Mutations in an antibody Fv directed at CutA

The target was the divalent-cation tolerance protein CutA from Insolitispirillum peregrinum.

Target sequence: MSRQTETDVQILYCTAADQQQALAIGQSLVDARLAACVNILGPMTSIYRWEDKTETSVEVAFIVKTTTECVDLAISLIKNMHSYELPCIVTVPVSGGCGDFLSWIRQSVAR

Starting Fv, numbered sequentially along each chain: VH: QVQLQESGPGLVKPSETLSLTCTVSGGLEKGSTYSWIRQPPGKGLEWIGYIFVIGVAIYNPSLRSRVTISVDTSKNQFSLKLSSVTAADTAVYYCARERTVYTPSSPREIIWGQGTMVTVSS VL: DIQMTQSPSSLSASVGDRVTITCQASQDIYMFLNWYQQKPGKAPKLLIYDASRLQTGVPSRFSGSGSGTDFTFTISSLQPEDIATYYCQQYGSLPPTFGLGTKVDIK

This is the structural model for those sequences.
């Protein structure tokens, strides 16, 4: 069995201030062909330190499925629509998966 | 002190296009949303849509076929066009901005214009 | 669209009274709810966001609570300057939608 250590498919793990923002960003990414799909996971509790305090807030998590080629432009679009000056936008490389689904991702994005 | 000011004709004939402009003192910010909201006389508020500085707009589905929101960064303005108006479109029209913040716990900053009355009448 | 049912439509109370207004959403909106105050001839002013968080500069007599579909707005001690119409507005889905408002008057 061949081992896949890396594909050209990327997942972005992102947060947003609310469900409406996640929906707006997700729609724009797909419409611009910078993502094949976006999964909006709903509200979650965030715990973080800010100015020497542990703070708790509610955010909405969302996942972007795209290609390595589109990642930089996708990040730029998310930043430009984000309500935070320091938004959570991190990449997770996809090491493998269902071939037909990975091919669909590649076909759904630009370049 | 950012201020928003609506401008445009106060009277529009039925079937024509309502056109309004909002001028934002201090300029347009990336990441902020620039909204249009309306309120018919004696009634509640209805969100029309909003736009980002990069030109991405999101519309109320009930109005989508008739509405266009645009942005002109060189003039620090964003605009509303609502086509094929009827008496039901008579309302006070507000523009608003929600500003970007640094952290999720930061206070929200939403600034509204004063509103402008638009009457649709023959 | 998510329909917001706001109650009561109007109320009258004395200065110093506790005032309570409710909003019910037709679907789960989590905690994504604003409360606005609108005085005659003026634009709405944001008082409370995320159901319970007080906006900067808003007096502490205003408060909000709730999550899911049921939300409450309270003025702990009504003041003369609180004569206004109050609106809830959800942002748990698109489009954002408003309640029909509650007019608050002084007896």
């Amino acid at each position: 069995m061949s081992r896949q250590t890396e594909t050209d498919v990327q997942i972005l793990y992102c947060t947003a201030a609310d469900q409406q923002q996640a929906l707006a960003i997700g729609q724009s990414l797909v419409d611009a062909r910078l993502a094949a799909c976006v999964n909006i996971l709903g509200p979650m509790t965030s715990i973080y330190r800010w100015e020497d305090k542990t703070e708790t807030s509610v955010e909405v998590a969302f996942i972007v499925k795209t290609t390595t080629e589109c990642v930089d432009l996708a990040i730029s679009l998310i930043k430009n629509m984000h309500s935070y000056e320091l938004p959570c936008i991190v990449t997770v490389p996809v090491s493998g998966g269902c071939g037909d689904f990975l091919s669909w991702i590649r076909q759904s994005v630009a370049r | 002190q950012v201020q928003l000011q609506e401008s445009g004709p106060g009277l529009v004939k039925p079937s024509e296009t309502l056109s309004l402009t909002c001028t934002v003192s201090g300029g347009l910010e990336k990441g902020s949303t620039y909204s249009w909201i309306r309120q018919p006389p004696g009634k509640g508020l209805e969100w029309i849509g909003y736009i980002f500085v990069i030109g991405v707009a999101i519309y109320n589905p009930s109005l989508r076929s008739r509405v266009t929101i645009s942005v002109d960064t060189s003039k620090n303005q964003f605009s509303l066009k609502l086509s094929s108006v009827t008496a039901a479109d008579t309302a006070v029209y507000y523009c608003a901005r929600e500003r970007t913040v640094y952290t999720p716990s930061s206070p929200r900053e939403i600034i509204w214009g004063q509103g402008t009355m638009v009457t649709v009448s023959s | 669209d998510i329909q917001m049912t706001q109650s009561p439509s109007s109320l009258s109370a004395s200065v110093g009274d506790r005032v309570t207004i409710t909003c019910q959403a037709s679907q789960d909106i989590y905690m994504f709810l604003n409360w606005y105050q609108q005085k005659p001839g003026k634009a709405p002013k944001l008082l409370i966001y995320d159901a319970s968080r007080l906006q900067t500069g808003v007096p502490s007599r205003f408060s909000g609570s709730g999550s899911g579909t049921d939300f409450t707005f309270t003025i702990s001690s009504l003041q003369p300057e609180d004569i206004a119409t109050y609106y809830c507005q959800q942002y748990g889905s698109l489009p954002p939608t408003f309640g029909l408002g509650t007019k608050v008057d002084i007896k």

All structures and outcomes here are computed predictions, not laboratory measurements.

1. The first variant combined heavy-chain Y50W and I58Q in CDR-H2, where Y50 lay against target Q20 and I58 against target A24. Following these mutations, the target was predicted to be bound far worse than by the baseline, the starting Fv. No reliable binding arrangement emerged. A bulkier ring or a polar amide may have fitted poorly against this helix, but the two effects could not be separated.

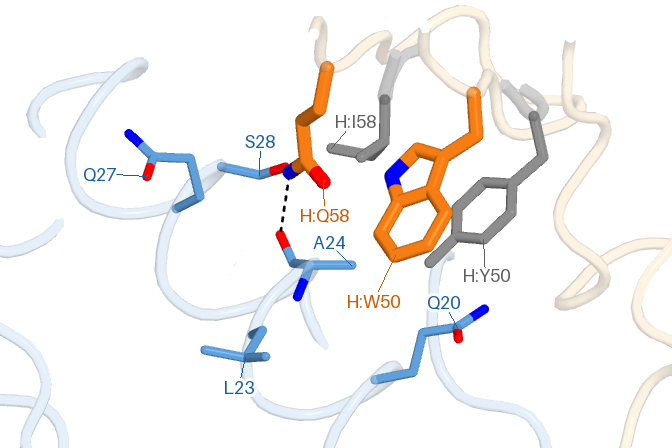
Heavy-chain Y50W and I58Q near target Q20, A24 and Q27, with old side chains gray, new ones orange and target residues blue. The close-ups each come from a single predicted structure, whose polar contacts are dashed; the text counts only contacts that most of the models share.

2. Heavy-chain T100N and S105N were paired with light-chain Y30M. T100 touched target S83, S105 hydrogen-bonded to target Y48 and E55, and Y30 rested on target P43. With these mutations made, predicted recognition deteriorated sharply, and the Fv could not be placed with confidence. Disturbing the serine's hydrogen bonds was one possible cause.

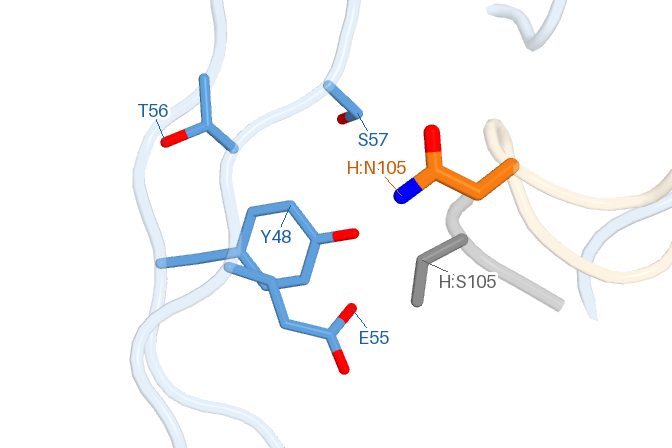
Heavy-chain S105N beside target Y48, E55, T56 and S57.

3. Heavy-chain K30N and Y102V replaced a CDR-H1 lysine touching target N80 and a CDR-H3 tyrosine lying against target E85. Swapped into the baseline, the pair severely impaired modelled binding. Both side chains became shorter and may have given up contact area, though there was no dependable structure to confirm this.

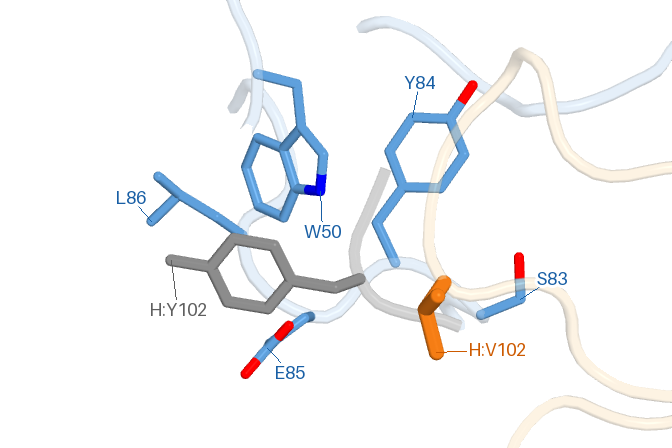
Heavy-chain Y102V with target W50, Y84 and E85.

4. Heavy-chain Y102T was combined with light-chain M31Y and F32Y. Y102 contacted target E85, while in CDR-L1 M31 met target V58 and F32 sat among target D18, Q19, P43 and V60. The combination appeared to weaken predicted binding greatly, leaving the complex uncertain. The closely surrounded F32 may have lacked room for a hydroxyl, although either other mutation could have been responsible.

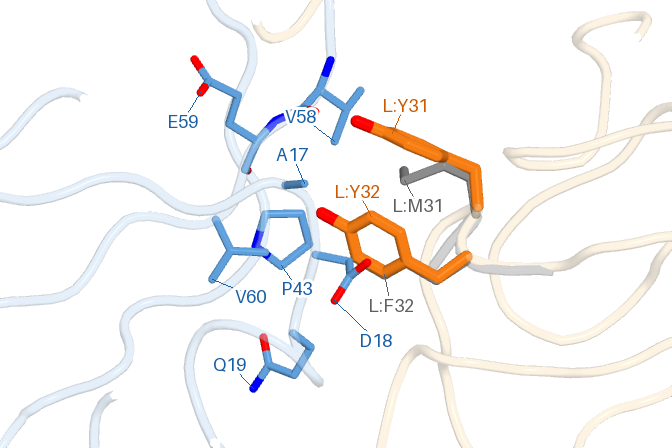
Light-chain M31Y and F32Y near target D18, P43, V58 and V60, with the variant laid onto the earlier design's pose.

5. Heavy-chain P104G came with light-chain Y30F and F32M. P104 nestled against target Y48, E59 and Y84, and the two light-chain rings both touched target P43. Incorporating these mutations reduced expected affinity drastically, again without a trustworthy complex. Glycine would remove proline's packing surface and loosen CDR-H3, and methionine would lack the flat face of F32. The starting Fv remained the baseline.

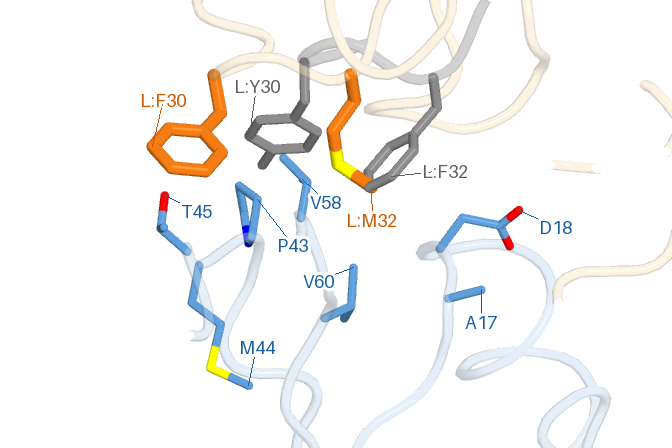
Light-chain Y30F and F32M near target D18, P43, V58 and V60.

6. Heavy-chain T103R was joined by light-chain Y30W and D50Q. T103 touched target W50, Y30 touched target P43, and D50 in CDR-L2 had no consistent partner. The prediction was enhanced binding, and all three mutations entered the baseline. R103 lay against target Y48, W50 and E55, forming a salt bridge with the glutamate. Light-chain W30 reached target Q19 as well as P43, while Q50 grazed target V58, which F32 now also contacted. Arginine plausibly suited a site offering both aromatic rings and a negative charge, but its share of the gain was not isolated.

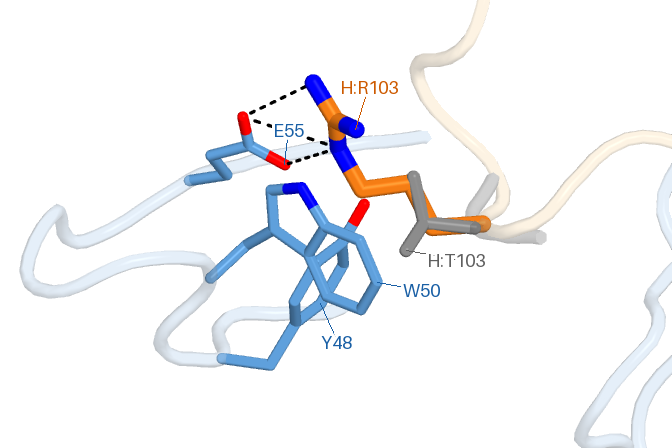
Heavy-chain T103R with target Y48, W50 and E55.

7. Heavy-chain R103K, at that aromatic and acidic site, accompanied light-chain W30Y and L94V. W30 contacted target Q19 and P43, and L94 in CDR-L3 covered target Q20, L23 and A24. After these mutations, the target was expected to be bound less well than by the baseline. K103 kept the salt bridge and the contact with target W50 but lost Y48. Y30 kept the tryptophan's partners, V94 only brushed target Q20 and L23, and light-chain F32 left target V58. Thinner packing probably explained the decline, which a preserved charge did not prevent.

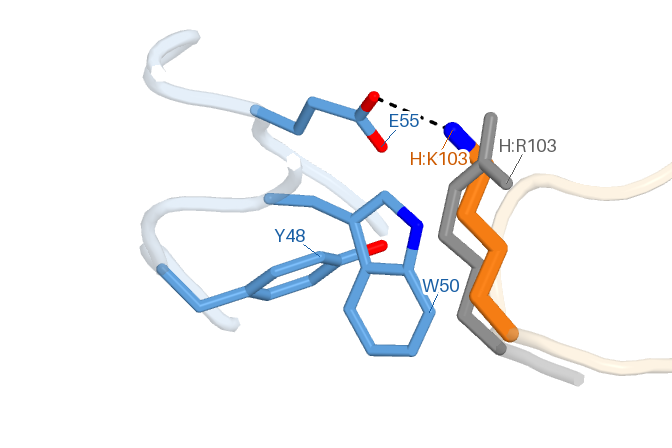
Heavy-chain R103K with target Y48, W50 and E55.

8. Heavy-chain T100R and Y102F altered CDR-H3, where T100 touched target S83 and Y102 now lay against target W50 and E85. Once they were made, predicted recognition improved, and both were carried forward. R100 hydrogen-bonded to the backbone of target K79 and H82, lay along S83, Y84 and E85, and formed a salt bridge with E85. F102 retained the tyrosine's contacts, while heavy-chain K30 drew back from target N80. The arginine was the likelier contributor, since its guanidinium group could serve both backbone carbonyls and a carboxylate, although it was not tested alone.

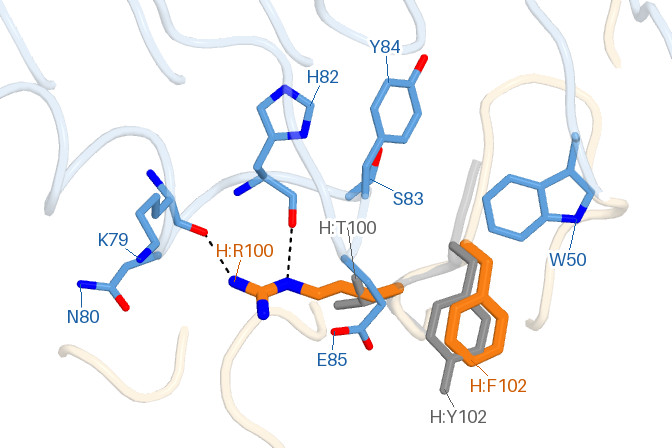
Heavy-chain T100R and Y102F with target W50, K79, H82, S83 and E85.

9. Light-chain Y91R and L94A both fell in CDR-L3. Y91 rested on target D18 and shared a backbone hydrogen bond with target Q20, and L94 covered target Q20, L23 and A24. Placed in the baseline, they impaired computed binding. R91 kept the backbone bond and added a salt bridge to target D18, but A94 scarcely reached the helix, and light-chain W30 and F32 both lost target Q19. The new ion pair, and added contacts from light-chain Q50 and P96, apparently did not repay the lost packing.

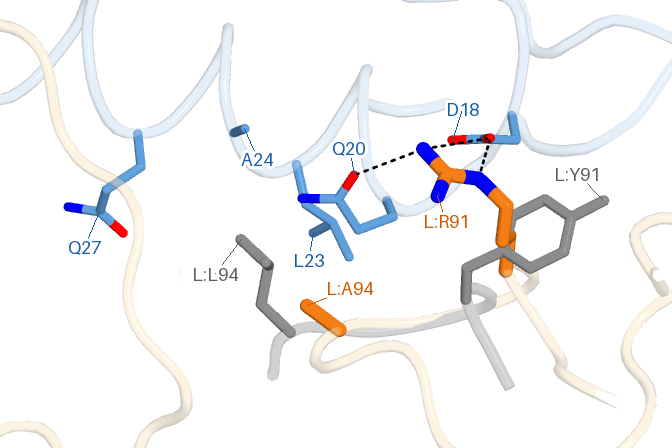
Light-chain Y91R and L94A near target D18, Q20, L23 and A24.

10. Heavy-chain F52Y and R100A were combined with light-chain W30Y. F52 lay on target M81, R100 engaged the target from K79 to E85, and W30 touched target Q19 and P43. In the model, these mutations appeared to weaken binding. A100 retained only target S83, Y52 stayed on M81, and Y30 kept only P43. Heavy-chain Y50 also lost target Q20, and R103 lost target Y48. Removal of the R100 hydrogen bonds and salt bridge was the most evident explanation, though not a proven one.

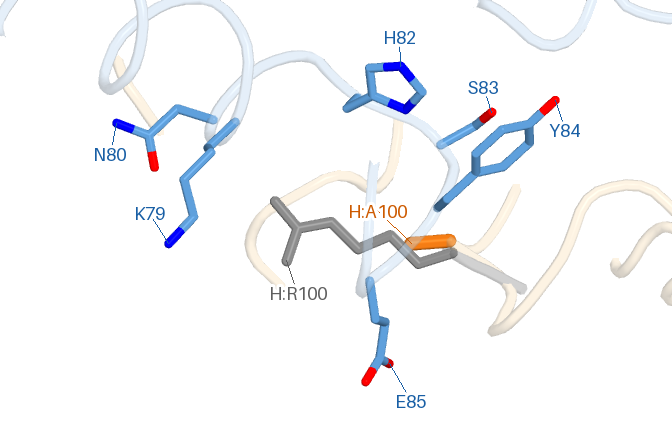
Heavy-chain R100A with target K79, H82, S83 and E85.

11. Heavy-chain F52L and P104D came with light-chain Y91T. F52 contacted target M81, P104 contacted target Y48, E59 and Y84, and Y91 met target D18 and Q20. Introducing them lowered predicted affinity steeply. L52 still touched M81, T91 hydrogen-bonded to D18, and heavy-chain Y50 lost target Q20. D104 hydrogen-bonded to target Y48 and S57 but brought its negative charge close to E59. That repulsion, together with the loss of proline's rigidity, may have outweighed the new bonds, including a salt bridge from heavy-chain R103 to target E59.

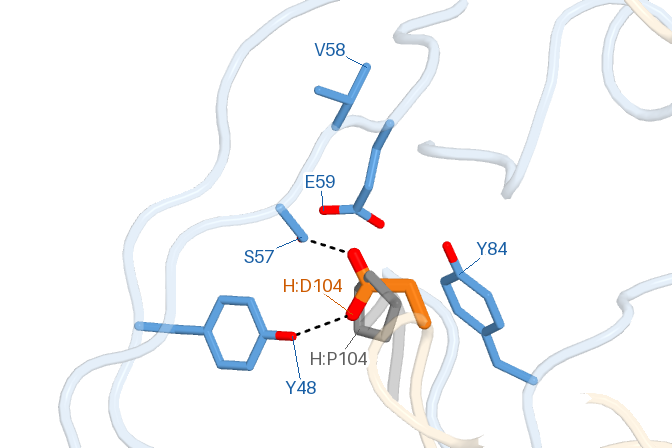
Heavy-chain P104D with target Y48, S57, E59 and Y84.

12. Heavy-chain S105I replaced the serine bonded to target Y48 and E55, and light-chain L94F replaced the leucine on target Q20, L23 and A24. The predicted verdict was reduced binding. I105 lay against target E55 and S57 without the serine's hydrogen bonds, and heavy-chain R103 lost target Y48. F94 stayed on Q20 and L23, and its backbone gained a hydrogen bond to target Q19. The cost more likely arose at position 105, where a nonpolar branch now faced polar groups.

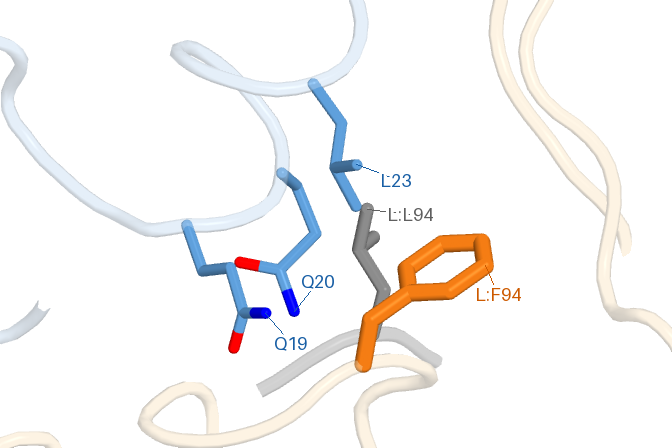
Light-chain L94F with target Q19, Q20 and L23, with the old binder laid onto the new pose.

13. Heavy-chain K30M, R103Q and P104F were made together. K30 grazed target N80, R103 engaged target Y48, W50 and E55, and P104 sat against target Y48, E59 and Y84. Following these mutations, the target was predicted to be held less well than by the baseline. M30 settled on N80, F104 added target S57, and heavy-chain F102 gained backbone bonds to target E85 and L86. However, Q103 had no salt bridge and only skimmed target W50 and Y84, while the backbone of heavy-chain S105 lost its bond to target Y48. Those losses probably dominated.

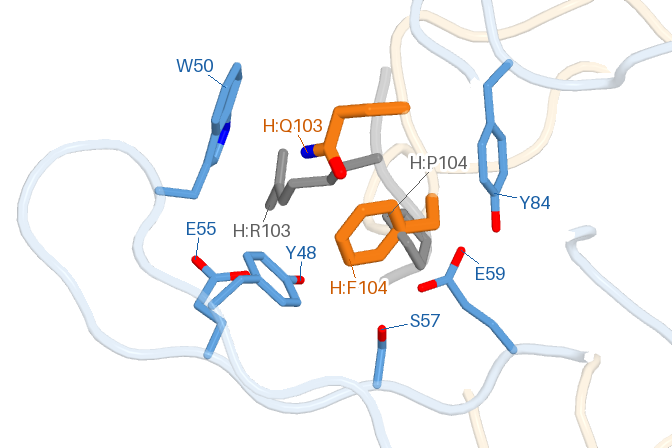
Heavy-chain R103Q and P104F with target Y48, W50, E55, E59 and Y84.

14. Heavy-chain F52S and P104M were paired with light-chain F32T. F52 covered target M81, P104 met target Y48, E59 and Y84, and F32 occupied the patch around target P43 and V60. With all three made, modelled recognition deteriorated badly, and no convincing complex was found. Removing rings from separate parts of the interface at once may have left too little shape complementarity.

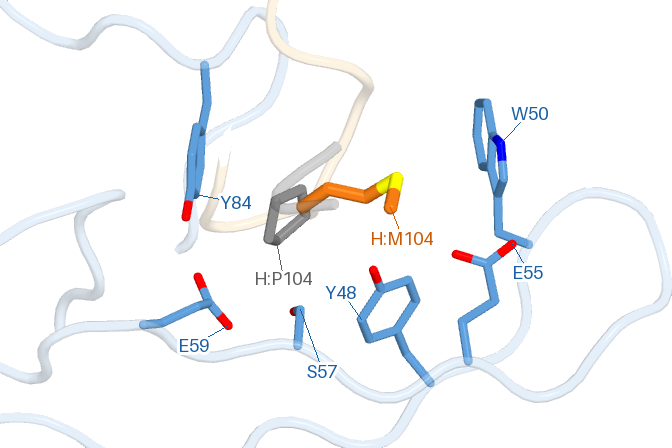
Heavy-chain P104M near target Y48, E59 and Y84.

15. Heavy-chain I58L accompanied light-chain M31L and L94H. I58 touched target A24, M31 touched target V58, and L94 covered target Q20, L23 and A24. Swapped into the baseline, these mutations boosted predicted binding and were kept. L58 shifted to target Q20, L31 stayed on V58, and H94 lay on Q20 and L23 with its backbone bonded to Q19. Heavy-chain G31 gained a backbone bond with target N80, F52 reached target A24, and I54 moved from N80 to M81. A better overall seating on the helices seemed likely. The bond to Q19 was not sufficient by itself, since F94 had also made it in variant 12.

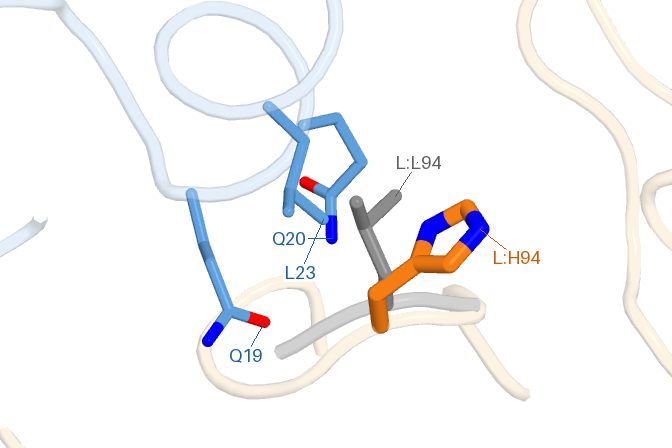
Light-chain L94H with target Q19, Q20 and L23, with the old binder laid onto the new pose.

Variant 15 was the best design overall, with a confidently modelled interface and far better predicted binding than the starting Fv. It carried heavy-chain I58L, T100R, Y102F and T103R, and light-chain Y30W, M31L, D50Q and L94H.

Final sequence: VH: QVQLQESGPGLVKPSETLSLTCTVSGGLEKGSTYSWIRQPPGKGLEWIGYIFVIGVALYNPSLRSRVTISVDTSKNQFSLKLSSVTAADTAVYYCARERRVFRPSSPREIIWGQGTMVTVSS VL: DIQMTQSPSSLSASVGDRVTITCQASQDIWLFLNWYQQKPGKAPKLLIYQASRLQTGVPSRFSGSGSGTDFTFTISSLQPEDIATYYCQQYGSHPPTFGLGTKVDIK

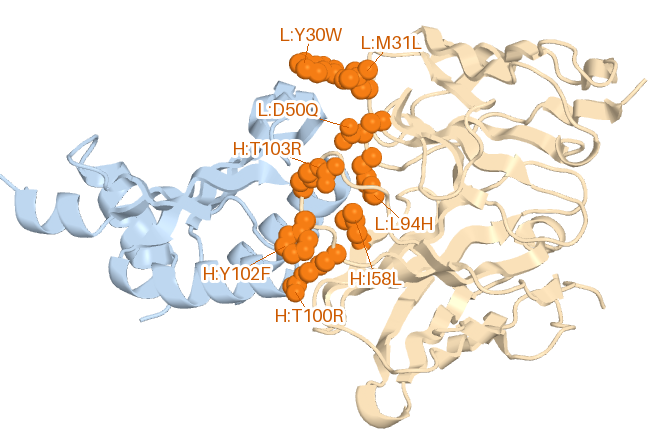
The whole final complex, with the target pale blue, the binder pale orange and side chains that differ from the start as orange spheres.

Because mutations always came in groups, the preferences at single positions remained inferences. In the heavy chain, the predictions favored arginine at 100, facing target E85 and the K79 and H82 backbone, and at 103, facing target Y48, W50 and E55. They also favored backbone pairing of V101 with target S83 and E85, an aromatic ring at 102, proline at 104, a small hydrogen-bonding serine at 105, and phenylalanine at 52 over target M81.

In the light chain, they favored tryptophan at 30, leucine at 31 and phenylalanine at 32 across the largely nonpolar patch of target P43, V58 and V60. Glutamine at 50 hydrogen-bonded to target S57, tyrosine at 91 covered target D18, and histidine at 94 filled the space against target Q20 and L23.

The predictions argued against a negative charge beside target E59, a nonpolar side chain at heavy-chain 105, and small residues at light-chain 94. Every variant that replaced heavy-chain F52, heavy-chain P104 or light-chain F32 fared worse. New salt bridges were favored where packing was preserved, and did not rescue variants that gave it up.